User: The target is LpqE, a lipoprotein from Mycobacterium. Which site are we looking at?

Reply: It combines helix residues I8, D122 and F123, strand residues F31, S32, T39, I40, D112 and S113, and loops spanning A10 to T12, N33, N34, H38 and N116 to P120. All the complexes here are computer models, and the binding outcomes are predictions drawn from them.

User: Here is the target sequence: MLISASDIGADTTLGPPQQNPGGVAGVAVTFSNNAKTHTIDDLLVVFTDPAAAAQGAKDRPASLSKYVTGAPQPFSVGTNGIIVVGPSPDNTKSVTYVVFAEGKVVVDLEFDSGPNDAAPQDFVLDVAKKQDEAVKSRVS

The starting binder is a nanobody, numbered sequentially along its chain: QVQLVESGGGLVQAEGSLRLSCLVSGDISSAYSLGWYRQAPGKQREFVARIDSYDNTNYADSVRGRFTISKDNSKKTLYLQMGSLQPEDTAVYYCRLSYFTSYWGQGTQVTVSS

A model of the two together, with the target as the first chain:
Amino acid sequence: MLISASDIGADTTLGPPQQNPGGVAGVAVTFSNNAKTHTIDDLLVVFTDPAAAAQGAKDRPASLSKYVTGAPQPFSVGTNGIIVVGPSPDNTKSVTYVVFAEGKVVVDLEFDSGPNDAAPQDFVLDVAKKQDEAVKSRVS
Amino acid sequence: QVQLVESGGGLVQAEGSLRLSCLVSGDISSAYSLGWYRQAPGKQREFVARIDSYDNTNYADSVRGRFTISKDNSKKTLYLQMGSLQPEDTAVYYCRLSYFTSYWGQGTQVTVSS
């Protein structure tokens, strides 16, 4: 279900995957660039059925304020996709947070970088689409 | 290996213009982000302008309306047209390719005299 380092780009380091993070069915991983100035936290949570996942994605924005300051906006990947762009609450990072559902899976992608270096919209969209396709190919 | 080479810097009078170029040794048509940054002595490197693969542009407030970013994919070149230059624009200007796996040029000095 997870995308690979090559799906993100050259010189991308994949951290060790964490199975069932916090006891919840799913997987999490962190991608880092070689300079350790940029990360992507990729969390996949497996729900009991697609309706539960769709509701999970819809409910997610209420809890994102601990990661990013900004208003949720629609995001055109998966079901009930949302994006939040803004600084981290402590104002040390630029954050883009994406959530969507695909089948029984909710995808959380958190793009972190230094201040004034927000993730480009086309990069965010491309990574999200690749993660969505990886989930789709593993639904069976 | 991607290399970026800036050119076009120099000394210019206030209110003058310069055009910076950044030649890239690889294909830029699918690059997620191409941009210009600058660093004055004793200051942090700051964002100037960015163009993405959809040709959307973004500018720092301090340069909006005076600077124009563009690219020519066939020439593998990123440009920054700088107009109405002020002494505060004096800095080393760097081009940057991509976001996550960043490639940076060596920089070109721009000095604006009053």

Would the variant with Y32F, Y54M, Y99H and F100L hurt the binder's grip on the target?

Reply: Yes, it is predicted to weaken binding. These changes span CDR1 (32), CDR2 (54) and CDR3 (99 and 100). Neither the start nor the variant docks convincingly, so contacts cannot explain the drop.

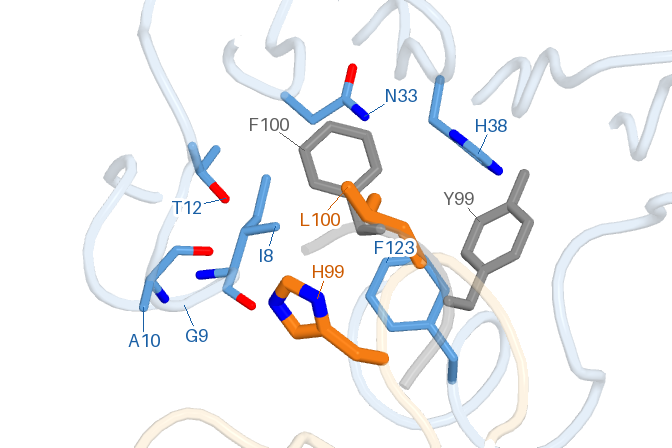
F100L and Y99H near target I8, T12, H38 and F123, with old side chains gray, new ones orange and target residues blue. Each close-up shows one of several predicted models, with close polar atoms joined by dashes; the text counts only contacts that most of the models share.

User: What's the verdict on Y32K, R96K, F100Y and T101V?

Reply: Unfavourable, with weaker predicted binding. CDR1 gains a positive charge and CDR3 is altered, but the binder's placement remains uncertain and the cause is unclear.

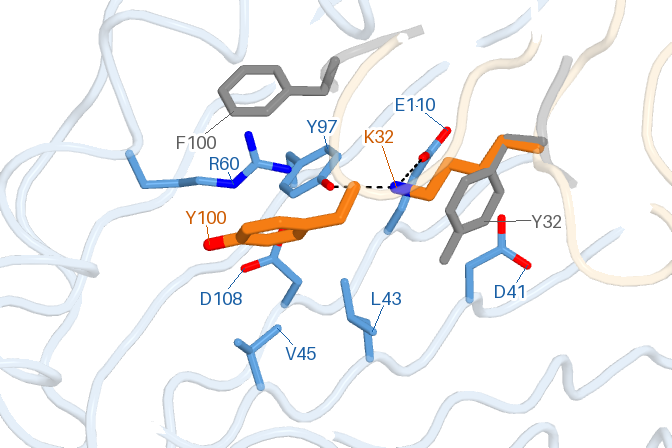
F100Y and Y32K near target D41, R60, D108 and E110, with the old binder laid onto the new pose.

User: Might Y54K alone be expected to bind more poorly?

Reply: Yes, poorer binding is expected. A flexible, charged lysine replaces an aromatic ring in CDR2, with no dependable interface to show why that matters.

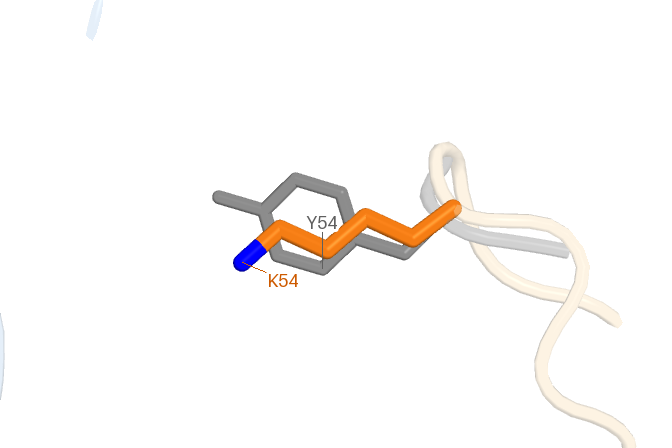
Y54K, with the old binder laid onto the new pose and no target residue close enough to draw.

User: Assume A31P, Y32R, S33L and R96V were introduced. Is binding predicted to drop?

Reply: Yes, it is. Reshaping CDR1 and removing a charge at the base of CDR3 yields no reliable complex either. The start remains the best design so far.

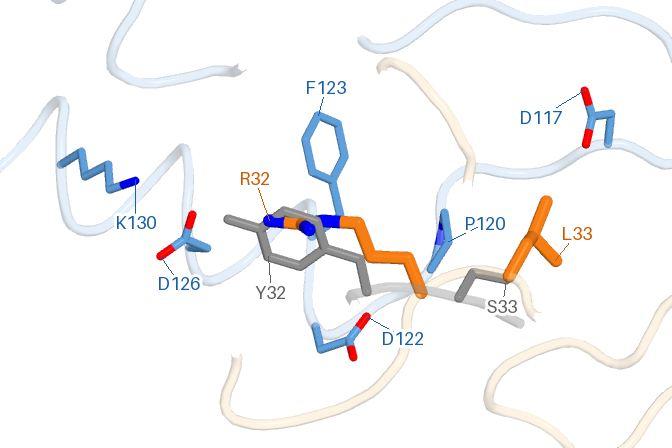
Y32R and S33L near target D117, P120, D122 and F123.

User: Would Y32N, Y54D, N58D and F100W hurt the grip?

Reply: No, they are predicted to improve it, and a defined interface appears. The binder's W100 nestles among target I8, T12, F31, S32, N33, H38, T39, I40 and F123. It hydrogen-bonds to T12 and makes a backbone hydrogen bond with N33. Tryptophan offers a broad ring and a hydrogen-bond donor, which plausibly suits this partly greasy, partly polar pocket.

The binder's N32 rests against target P120, while its D54 and D58 make no lasting contact. No change is isolated, so all four carry forward in the best design so far.

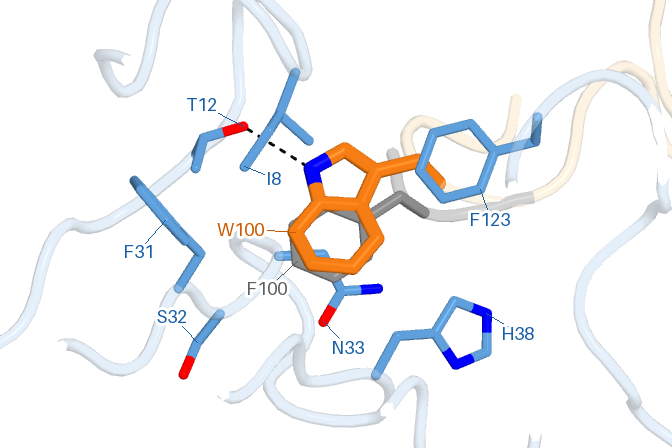
F100W among target I8, T12, F31, S32, N33, H38 and F123.

User: What's the verdict on N32Y, S53R, Y99L and W100L?

Reply: Very unfavourable, with much weaker predicted binding and no trustworthy pose. Beforehand, the binder's Y99 lies against target H38, S113, D117, A119, P120 and F123, with a backbone hydrogen bond to H38. Leucines probably cannot cover the surfaces that Y99 and W100 do, though the bulkier residues at 32 and 53, near target P120 and D122, may contribute.

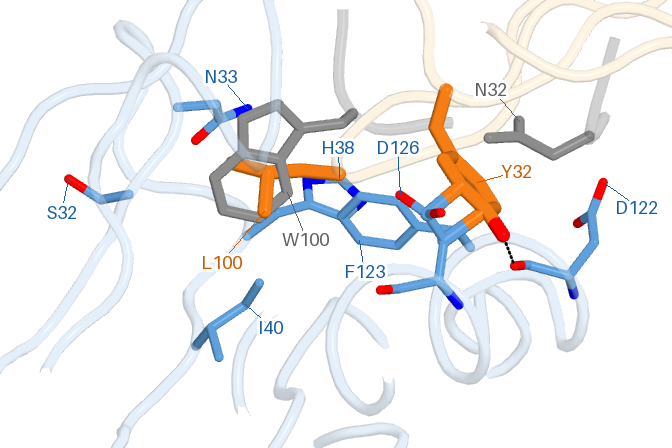
W100L and N32Y near target N33, H38, I40, D122 and F123.

User: Might S30T, N32F, S33F and S53P be expected to bind more poorly?

Reply: Yes, far poorer binding is expected, and the docking becomes unreliable. The binder's S30 and S53 originally graze target D122, while its N32 and S33 sit by P120. Larger or stiffer residues may crowd this edge, even with CDR3 intact.

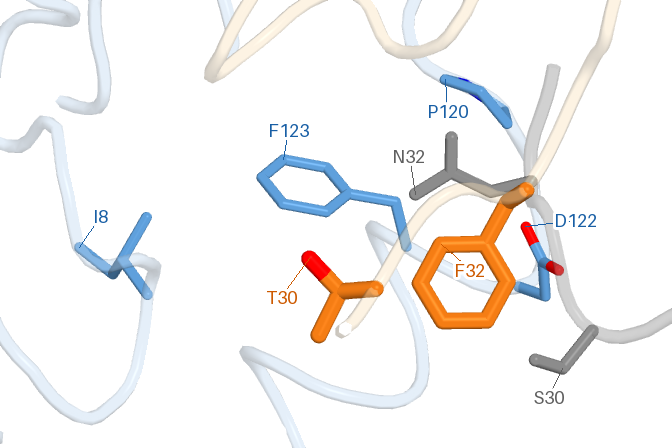
N32F and S30T near target I8, P120, D122 and F123, with the variant laid onto the earlier pose.

User: Assume N32Y, S33T, Y99D and T101D were introduced. Is binding predicted to drop?

Reply: Yes, steeply, with no credible complex left. The binder loses the Y99 ring and T101, which hydrogen-bonds to target D11. The new aspartates would lie near target D117 and D11, so charge repulsion is a possible cause.

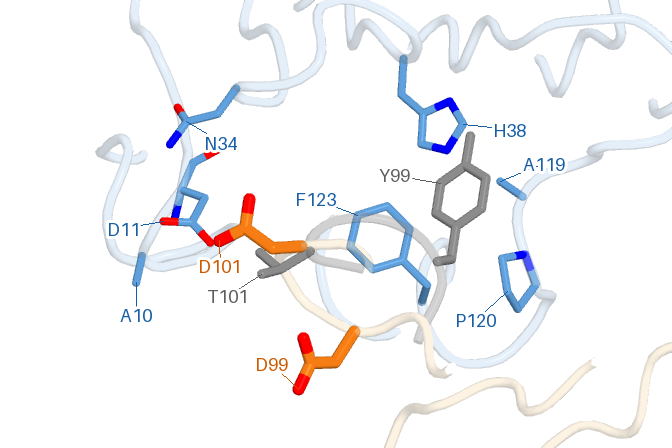
Y99D and T101D near target D11, N34, H38, P120 and F123, with the variant laid onto the earlier pose.

User: Would T101N by itself hurt the grip?

Reply: Yes, it is predicted to weaken binding greatly, and the pose turns uncertain. Threonine's contact and hydrogen bond with target D11 may help hold this version of the binder in place, a job asparagine apparently does not take over here.

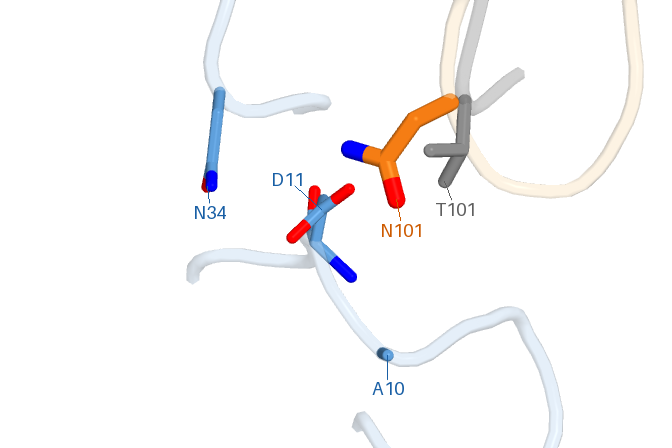
T101N near target A10, D11 and N34, with the variant laid onto the earlier pose.

User: What's the verdict on D52Y, D58N, T101N and Y103I?

Reply: Very favourable: predicted binding improves greatly. The binder's D52 has no stable contact, whereas Y52 leans on target P120 and hydrogen-bonds to the backbone of A118. Its restored N58 brushes target N116, and I103, like the tyrosine before it, stays off the interface. N101 trades threonine's bond to target D11 for hydrogen bonds to the backbone of A10 and N34. Elsewhere, the binder's R50 now meets target D117, and its Y99 hydrogen-bonds to S113.

Since T101N alone fares badly, its effect evidently depends on the accompanying changes. Adding a ring and shedding two negative charges near an acidic target loop may secure CDR2. All four carry forward in the best design so far.

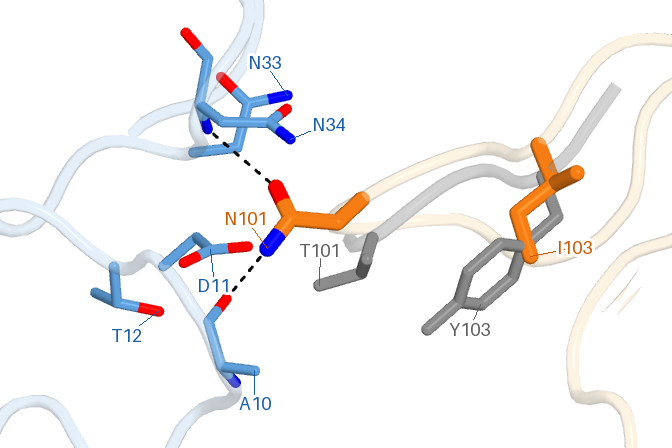
T101N and Y103I, with target A10, D11, T12, N33 and N34.

User: Might N32Y, Y99P, W100F and N101T be expected to bind more poorly?

Reply: Yes, much poorer binding is expected, without a settled pose. Proline lacks the binder's Y99 ring and hydroxyl, phenylalanine lacks W100's donor, and N101's amide is gone. Any of these losses, or the extra bulk at 32, could be responsible.

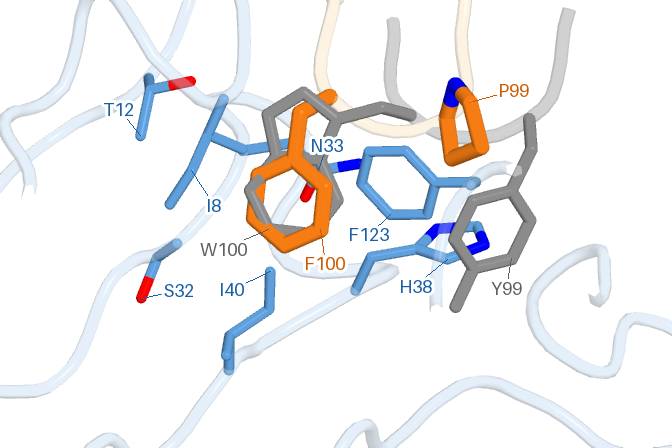
W100F and Y99P near target I8, T12, N33, H38 and F123.

User: Assume D54Y, Y99N, W100F and N101T were introduced. Is binding predicted to drop?

Reply: Yes, sharply, and the binder docks differently. Its F100 occupies much of the same pocket, but loses target F31, T39 and the hydrogen bonds to T12 and N33, gaining a backbone bond with H38. N99 reaches target F123 and the backbone of I8, giving up most of tyrosine's contacts. T101 only skims target H38, D117 and P120. Position 54 moves from grazing target Q121 to lying against D126 and K129, which apparently does not compensate.

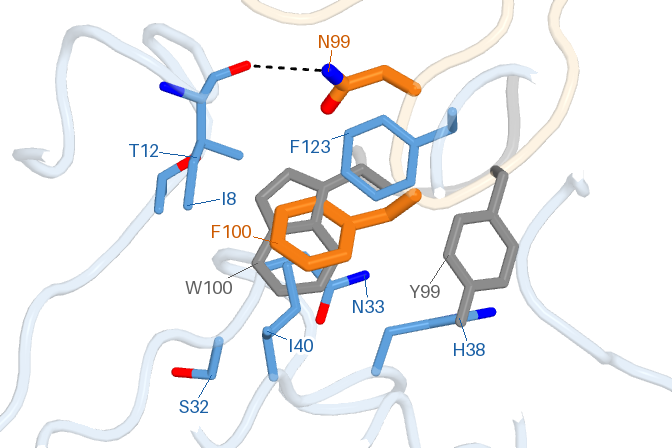
W100F and Y99N near target I8, T12, S32, H38, I40 and F123.

User: Would S102P hurt the grip?

Reply: No, it is predicted to improve it. Neither serine nor proline at this CDR3 position keeps contact with the target, so the gain seems indirect. Proline restricts the backbone and may steady the neighbouring Y99, W100 and N101. It joins the best design so far.

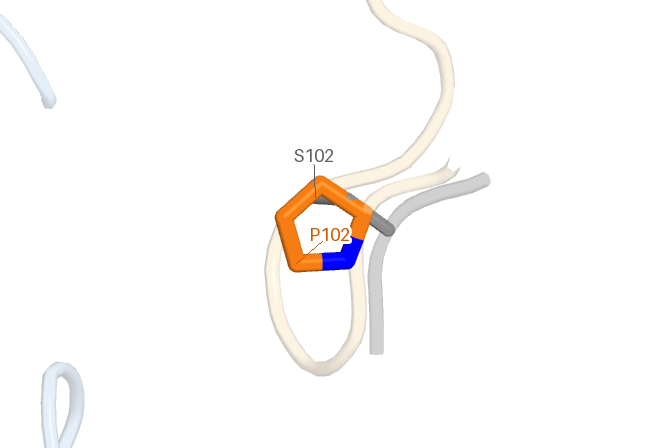
S102P, with no target residue close enough to draw.

User: What's the verdict on Y52V, D54E, N58T and Y99A?

Reply: Very unfavourable, with much weaker predicted binding and no dependable placement. The binder's Y52 and Y99 both touch target P120 and hydrogen-bond to A118 and S113, respectively. Valine and alanine lack their reach and hydroxyls, a likelier cause than the peripheral changes at 54 and 58.

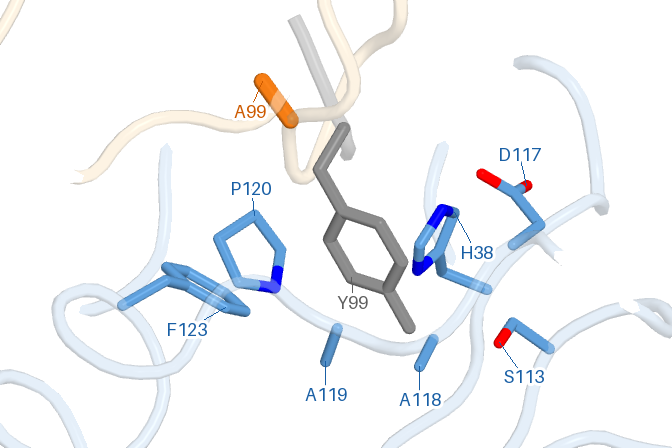
Y99A near target H38, S113, D117, A119, P120 and F123.

User: Might N58S, Y99N, W100H and N101Q be expected to bind more poorly?

Reply: Yes, far poorer binding is expected, and no convincing complex forms. Smaller, more polar residues at binder positions 99 and 100 probably leave the target's hydrophobic surface poorly covered. Glutamine may also overshoot the backbone of target A10, D11 and N34, where N101 now hydrogen-bonds.

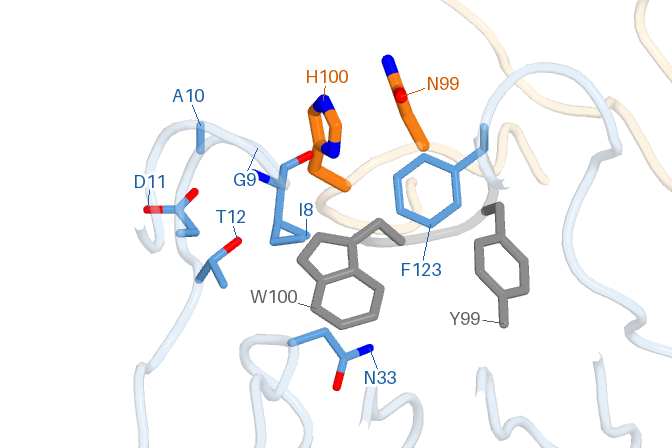
W100H and Y99N near target I8, T12, N33 and F123, with the variant laid onto the earlier pose.

User: Which design comes out best overall?

Reply: The one carrying Y32N, D52Y, Y54D, F100W, T101N, S102P and Y103I. It is predicted to bind far better than the start, through a confidently modelled interface.

Its sequence is: QVQLVESGGGLVQAEGSLRLSCLVSGDISSANSLGWYRQAPGKQREFVARIYSDDNTNYADSVRGRFTISKDNSKKTLYLQMGSLQPEDTAVYYCRLSYWNPIWGQGTQVTVSS

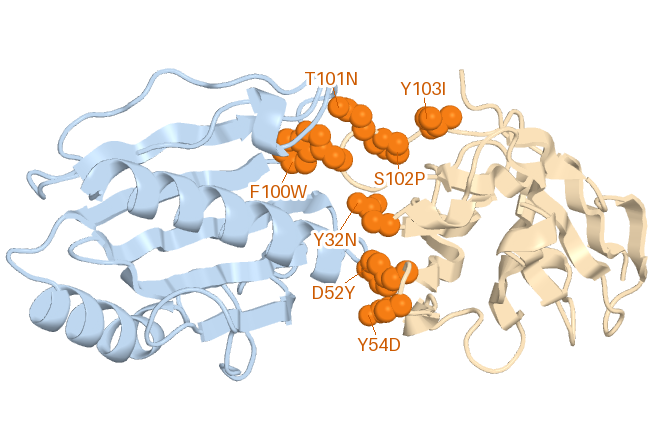
The whole final complex, with the target pale blue, the binder pale orange and side chains that differ from the start as orange spheres.

User: What does this target want from a binder?

Reply: The predictions favour two large aromatics in CDR3: W100 in the pocket around target I8, T12, F31, I40 and F123, and Y99 between H38, S113 and P120. Next to them, they favour N101's short amide against the target backbone, though only with supporting changes, and a rigid P102 off the interface.

Along target N116 to D122, the modelled binder uses Y52 and the compact N32 against P120, S53 to hydrogen-bond with D122, and framework F47 against N116. Its R50 and R96 form salt bridges with D117, suggesting that positive charge suits that spot.

The predictions argue against shrinking Y52, Y99 or W100, putting aromatic bulk at 32, or placing acids near target D11 and D117, although these warnings all come from changes made in groups.